Mutating a nanobody against flagellar protein FliT

The target is FliT from Ectothiorhodospira haloalkaliphila: MGQGVEDVLAAAAELERLARQRITWARRGEWDALVESEARRGELAARIRVDVFEGRDDLGRSLADRLTRIRDLDEELVPLLEQARDELAVELQKVQKKAAGARAYDRTSRGEKG

The starting nanobody, numbered sequentially along its chain: EVQLVESGGGVVQPGGSLRLSCAASGSIFSDYLMAWYRQAPGKQRELVALITSKGTIDSADSVKGRFTISRVNAKDTVYLQMNSLRPEDTALYYCYMDNLDYPRSEQYWGQGTLVTVSS

Predicted complex (target, then binder):
Amino acid sequence: MGQGVEDVLAAAAELERLARQRITWARRGEWDALVESEARRGELAARIRVDVFEGRDDLGRSLADRLTRIRDLDEELVPLLEQARDELAVELQKVQKKAAGARAYDRTSRGEKG
Amino acid sequence: EVQLVESGGGVVQPGGSLRLSCAASGSIFSDYLMAWYRQAPGKQRELVALITSKGTIDSADSVKGRFTISRVNAKDTVYLQMNSLRPEDTALYYCYMDNLDYPRSEQYWGQGTLVTVSS
Repeated sequence: MGQGVEDVLAAAAELERLARQRITWARRGEWDALVESEARRGELAARIRVDVFEGRDDLGRSLADRLTRIRDLDEELVPLLEQARDELAVELQKVQKKAAGARAYDRTSRGEKG
Repeated sequence: EVQLVESGGGVVQPGGSLRLSCAASGSIFSDYLMAWYRQAPGKQRELVALITSKGTIDSADSVKGRFTISRVNAKDTVYLQMNSLRPEDTALYYCYMDNLDYPRSEQYWGQGTLVTVSS
């Protein structure tokens, strides 16, 4: 019984550490590390159980406060991911415009052979 | 008989530091969650920081970054390092020990040690 409470507190602490690390990875553009962390994040989240805190309201509140911090960190991650997506979209448009220009130029040269 | 004895309280200026100690006797200290609570006049007792038997730590948002809980199992002692103290930290600080056993938990409280942060 006491093992369950401590196991949940430990999983939540690690989940917060991981959430902070994921912000760092996103800011540095380390997308592979961020993607690879999803399995571990899911495993930790699956260990969070509030029912083991029956009769321990202040310990349960400690858990709830930590889960709120984790949610806030995850929400902070969203705009970082959106910025990365938007930057990639701009780069793809540049590549496509350059390729389209090259094809138009090449087609004009071949048309003189006509 | 299980006993928890706090020490280290006192009067300190804002911005100062104190270290609270809590010595346990009559128990298998290493198996217990340890915590510090505080109660200011006219307010409800609140959790300040906890440390599990395996070393997991959490603390109240109001003290995060300023207070650090630690334990030395060989001495049956838990500590609270309190830095950057503020007048609102003025309270009676209690040591708490819990084996987290449900439904028959063993929960113990110390007598408290007074911390006064003068304005």

Every structure and binding outcome here is a computational estimate, and none has been measured.

Design 1. We set binder mutations Lys54 to His and Asp101 to Gln against the starting nanobody, our reference, and predicted binding is far inferior. Lys54, in CDR2, only grazes target Glu6, while Asp101, in CDR3, grazes target Met1, Gly2 and Arg56. The mutant has no reliable pose, and such light contacts don't explain why.

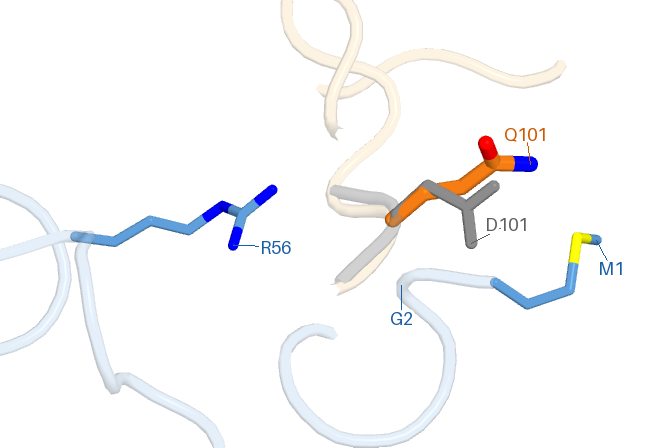
Asp101 to Gln near target Met1, Gly2 and Arg56, with the old side chain gray, the new one orange and target residues blue. In every panel, a dashed line is a polar contact in that particular model; a bond that most other predictions lack is treated as absent in the text.

Design 2. Binder Lys54 to Leu, alone, greatly weakens predicted binding. Again we get no trustworthy pose, so losing this lysine might also account for the previous result. Perhaps its positive charge suits the acidic target Glu6 even with little direct contact.

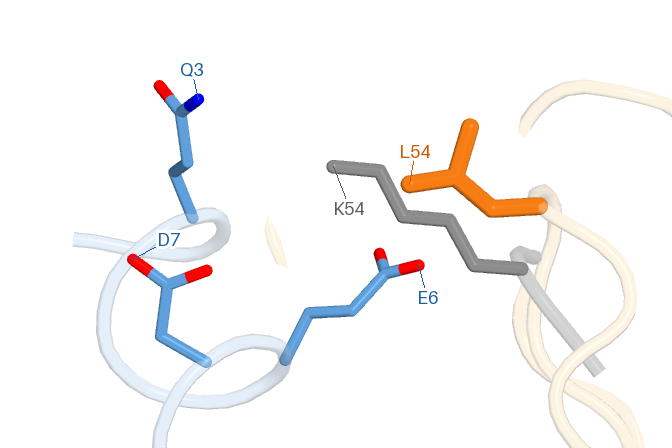
Lys54 to Leu, with target Gln3, Glu6 and Asp7.

Design 3. If I had to sum up the prediction for binder Tyr32 to Arg with Ile57 to Ser in a word, it'd be better. In CDR1, Tyr32 has no steady target contact, whereas Arg32 brushes target Glu6. In CDR2, position 57 hydrogen-bonds to target Arg66 through its backbone, with either side chain. Binder Thr52 takes over from Thr56 against target Leu9, and CDR3 loses a backbone bond to target Gly2 and packing on Met1. Positive charge near Glu6 may help, but we can't divide the credit. Both mutations enter the reference.

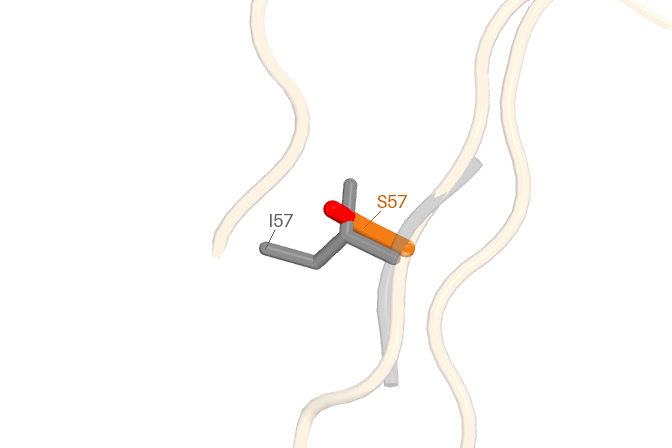
Ile57 to Ser, with no target residue near enough to draw.

Design 4. Swap binder Leu100 to Asp and we end up with a much weaker binder in the prediction. This CDR3 leucine rests against target Val5, Glu6 and Arg56. Aspartate packs against Gly4 and Val5, hydrogen-bonds to the backbone of Val5 and Glu6, and forms a salt bridge with Arg56. That sounds attractive, but I suspect the new bonds don't repay the cost of stripping water from a charge and giving up hydrophobic packing.

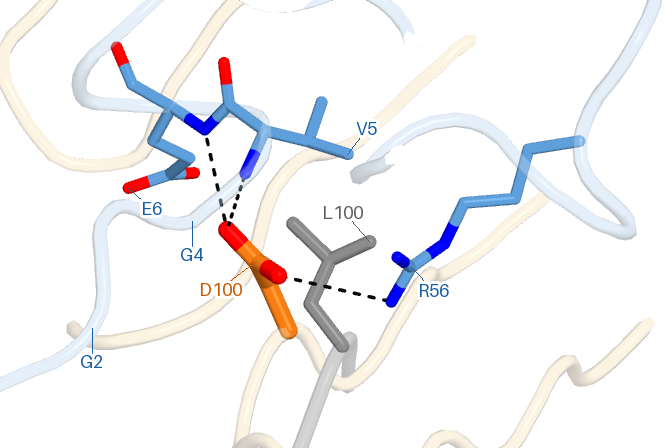
Leu100 to Asp, with target Gly2, Gly4, Val5, Glu6 and Arg56.

Design 5. With binder Ser53 to Asn, the modelled association seems to deteriorate sharply. This CDR2 serine hydrogen-bonds to target Glu6 through both backbone and hydroxyl, and the mutant finds no convincing pose. Asparagine can donate hydrogen bonds too, but it may be too long for this geometry.

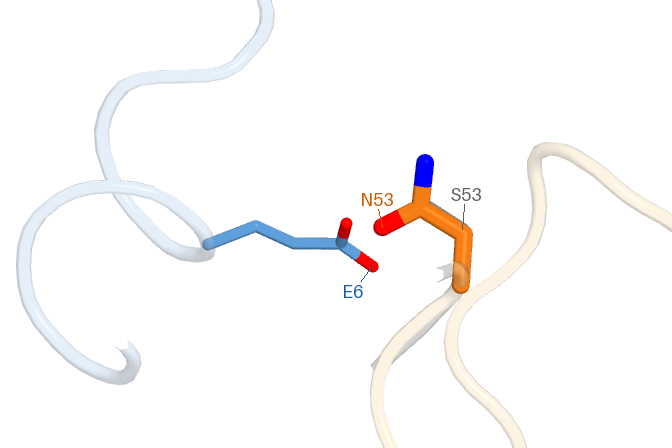
Ser53 to Asn, laid onto the earlier pose, with target Glu6.

Design 6. We compare binder Leu33 to Pro plus Asp58 to Val with the reference, and computed binding is far inferior, with no dependable pose. Leu33, in CDR1, lies against target Leu59. Binder Asp58, in CDR2, hydrogen-bonds to target Ser62 and forms salt bridges with Arg66 and Arg69. Valine can make none of those bonds, and proline may distort the backbone, so either could be responsible.

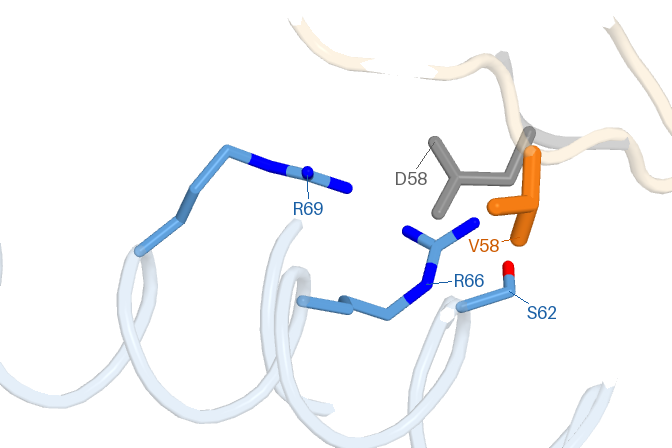
Asp58 to Val, laid onto the earlier pose, with target Ser62, Arg66 and Arg69.

Design 7. Binder Leu50 to Tyr with Ser105 to Trp severely weakens predicted binding. Leu50, in CDR2, just reaches target Leu9, Leu59 and Ser62, and Ser105, in CDR3, hydrogen-bonds to target Arg56. No clear pose emerges. Tryptophan may crowd that arginine, or tyrosine's hydroxyl may sit badly among the leucines; this pair can't tell us which.

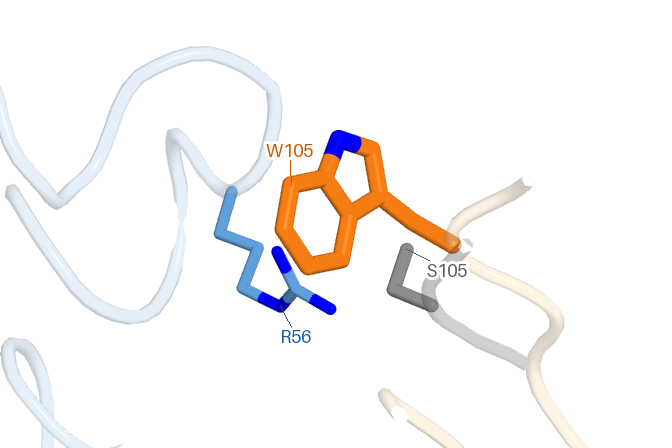
Ser105 to Trp, laid onto the earlier pose, with target Arg56.

Design 8. My verdict on the prediction for binder Leu33 to Asn with Asp98 to Glu would be worse, and by a lot. Asn33 offers a polar amide where leucine meets target Leu59. Glu98 keeps the charge that lets this CDR3 position pair with target Arg56, but it is a carbon longer. Either might spoil the fit, and we have no reliable pose to inspect.

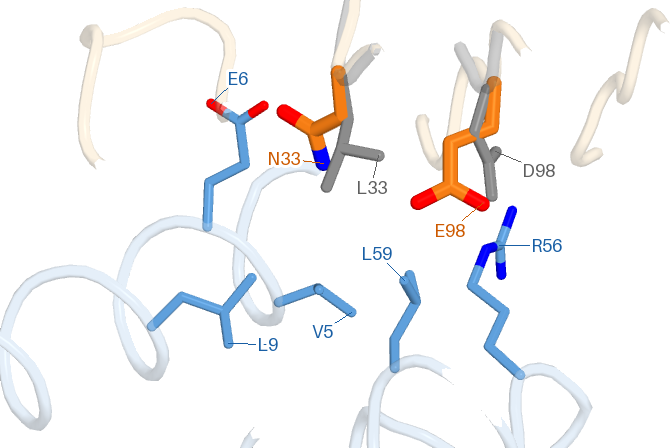
Asp98 to Glu and Leu33 to Asn, laid onto the earlier pose, with target Val5, Glu6, Leu9, Arg56 and Leu59.

Design 9. Change only binder Asp98 to Leu and the nanobody is expected to bind far more weakly. The aspartate packs against target Arg56 and forms a salt bridge with it. Leucine has a similar shape without the charge, and gives no credible pose. I infer that the ion pair matters.

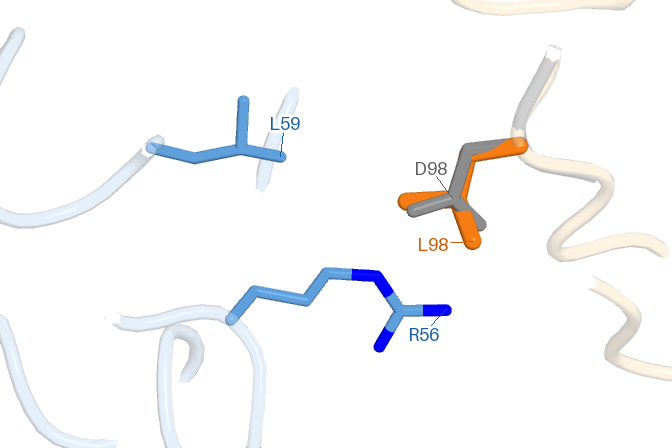
Asp98 to Leu, laid onto the earlier pose, with target Arg56 and Leu59.

Design 10. With binder Asp101 to Asn, the predicted association seems to hold. In the current reference, Asp101 hydrogen-bonds to target Gln3. Asparagine loses that bond and only skims target Arg56, while binder Leu100 regains its backbone bond to target Gly2. The charge here looks dispensable, but with no gain we keep the reference.

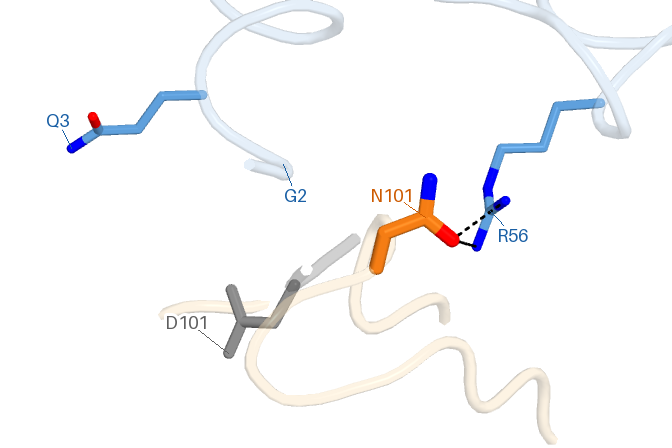
Asp101 to Asn, with target Gly2, Gln3 and Arg56.

Design 11. We set binder Glu106 to Gly against the reference, and predicted binding is superior. Neither residue makes steady contact with the target. Nearby in CDR3, though, Tyr102 and Pro103 gain backbone hydrogen bonds to target Arg56. Glycine's flexibility may let the loop settle around that arginine. This becomes our reference.

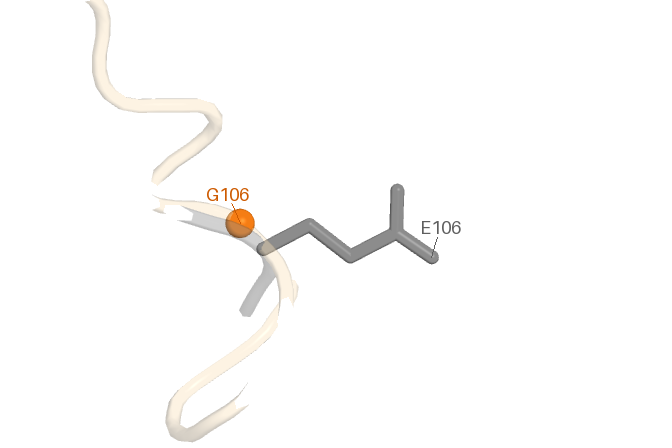
Glu106 to Gly, with no target residue close enough to draw.

Design 12. Binder Leu33 to Asp with Tyr102 to Phe drastically weakens modelled binding, leaving no trustworthy pose. Tyr102 bonds to target Arg56 through its backbone, which phenylalanine could also do. I am more suspicious of putting a charge against target Leu59 in place of Leu33, though neither mutation is tested alone.

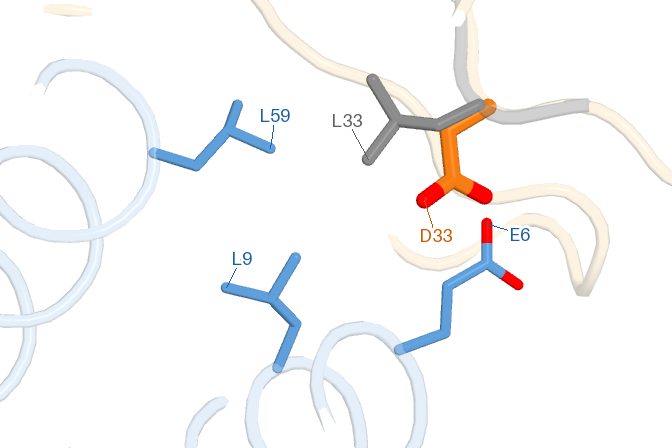
Leu33 to Asp, laid onto the earlier pose, with target Glu6, Leu9 and Leu59.

Design 13. In a word, the prediction for binder Leu50 to Phe is better. Where leucine only just reaches the target, phenylalanine packs against Leu9 and Leu59. Binder Leu47 also comes to rest on target Asp58, and binder Thr56 returns to target Leu9. The ring probably fills spare hydrophobic space, which suggests design 7 suffered from the tyrosine hydroxyl or from Trp105, rather than from a ring here. We carry Phe50 forward.

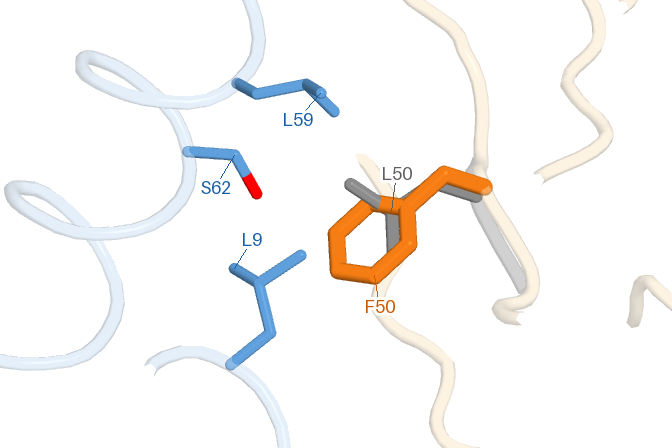
Leu50 to Phe, with target Leu9, Leu59 and Ser62.

Design 14. Bring in binder Asp31 to Phe and Ser57 to Glu, and the predicted result is a much weaker binder without a convincing pose. Asp31, in CDR1, has no lasting target contact, and Ser57 bonds to target Arg66 through its backbone. Neither mutation removes a side-chain bond to the target, so the contacts leave this unexplained.

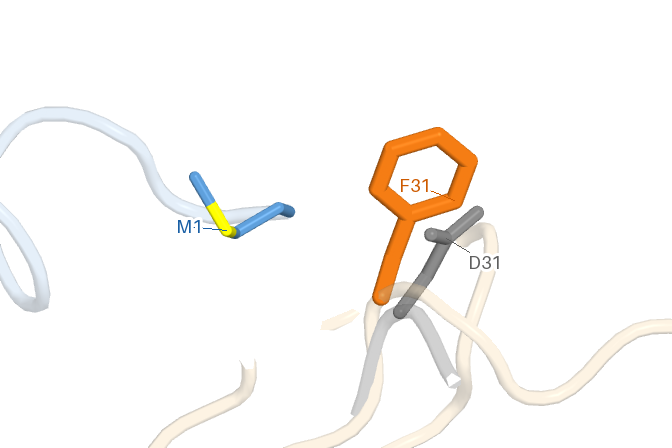
Asp31 to Phe, laid onto the earlier pose, with target Met1.

Design 15. With binder Thr52 to Asn and Asp58 to Gln, the computed association seems to deteriorate badly. In the reference, CDR2's Thr52 sits against target Glu6 and Leu9, and binder Asp58 pairs with target Arg66 and Arg69. The mutant docks differently: Asn52 hydrogen-bonds to target Glu91, and Gln58 grazes target Leu88. Losing the salt bridges could release the original site, though Asn52 may contribute.

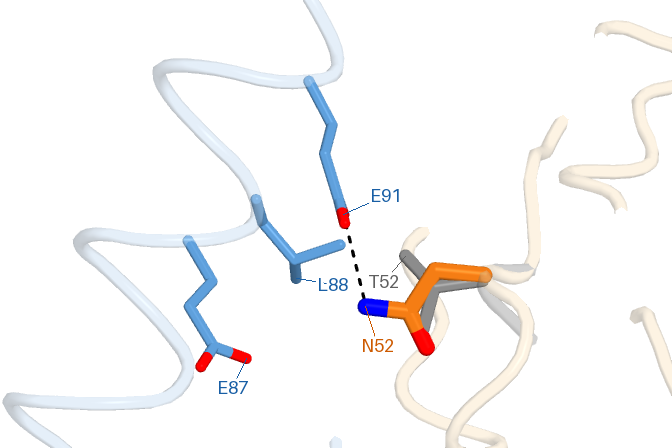
Thr52 to Asn, with the old binder laid onto the new pose and target Glu87, Leu88 and Glu91.

Design 16. We compare binder Leu100 to Gln with the reference, and predicted binding is inferior. Leucine packs against target Gly2, Val5, Glu6 and Arg56; glutamine keeps only Gly2 and Arg56. Binder Leu33 gains a backbone bond to target Glu6, but binder Thr56 leaves target Leu9, and Tyr102 loses its bond to target Arg56. As with aspartate, a polar side chain seems a poor substitute here. The reference stays.

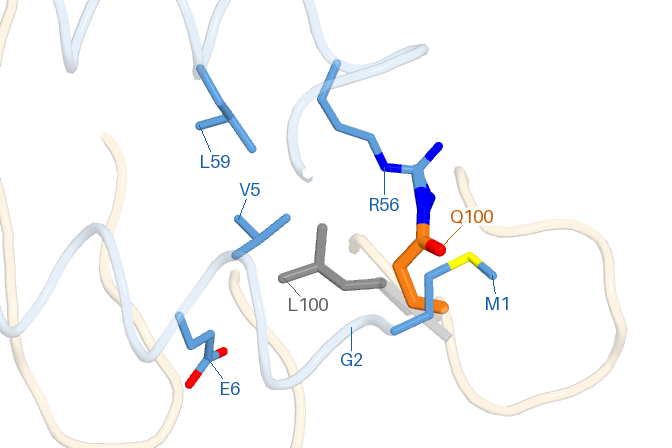
Leu100 to Gln, with target Met1, Gly2, Val5, Glu6, Arg56 and Leu59.

The best overall is design 13, carrying Tyr32 to Arg, Leu50 to Phe, Ile57 to Ser and Glu106 to Gly. Its interface is confidently modelled, and it is predicted to bind far better than the start.

Its sequence: EVQLVESGGGVVQPGGSLRLSCAASGSIFSDRLMAWYRQAPGKQRELVAFITSKGTSDSADSVKGRFTISRVNAKDTVYLQMNSLRPEDTALYYCYMDNLDYPRSGQYWGQGTLVTVSS

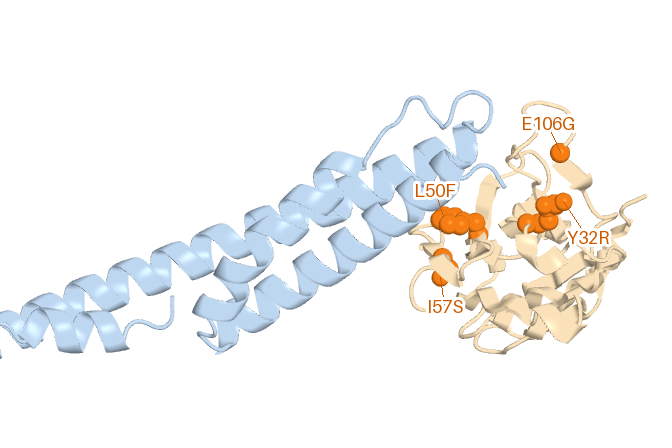
The final complex, with the target pale blue, the binder pale orange and the mutated side chains as orange spheres.

So what does FliT want from a binder? The predictions favor hydrophobic side chains against the target's helices: binder Phe50 on target Leu9 and Leu59, Leu100 on target Val5, and probably Leu33 on target Leu59, although we only ever change it alongside something else.

Around that patch, they favor acids facing the target's arginines, with binder Asp98 at Arg56 and, on less direct evidence, binder Asp58 at Arg66 and Arg69. Target Arg56 also takes backbone bonds from CDR3, apparently helped by the flexible Gly106. Near target Glu6, they favor the binder's small hydrogen-bonding Ser53 and positive Lys54. In the final model, the framework adds a hydrogen bond from Tyr37 to target Asp58 and a salt bridge from Asp61 to target Arg69.

The predictions argue against polar replacements for the binder's contacting leucines, neutralizing Asp58 or Asp98, enlarging Ser53 or removing Lys54. They also warn us that a new salt bridge need not make up for lost hydrophobic packing.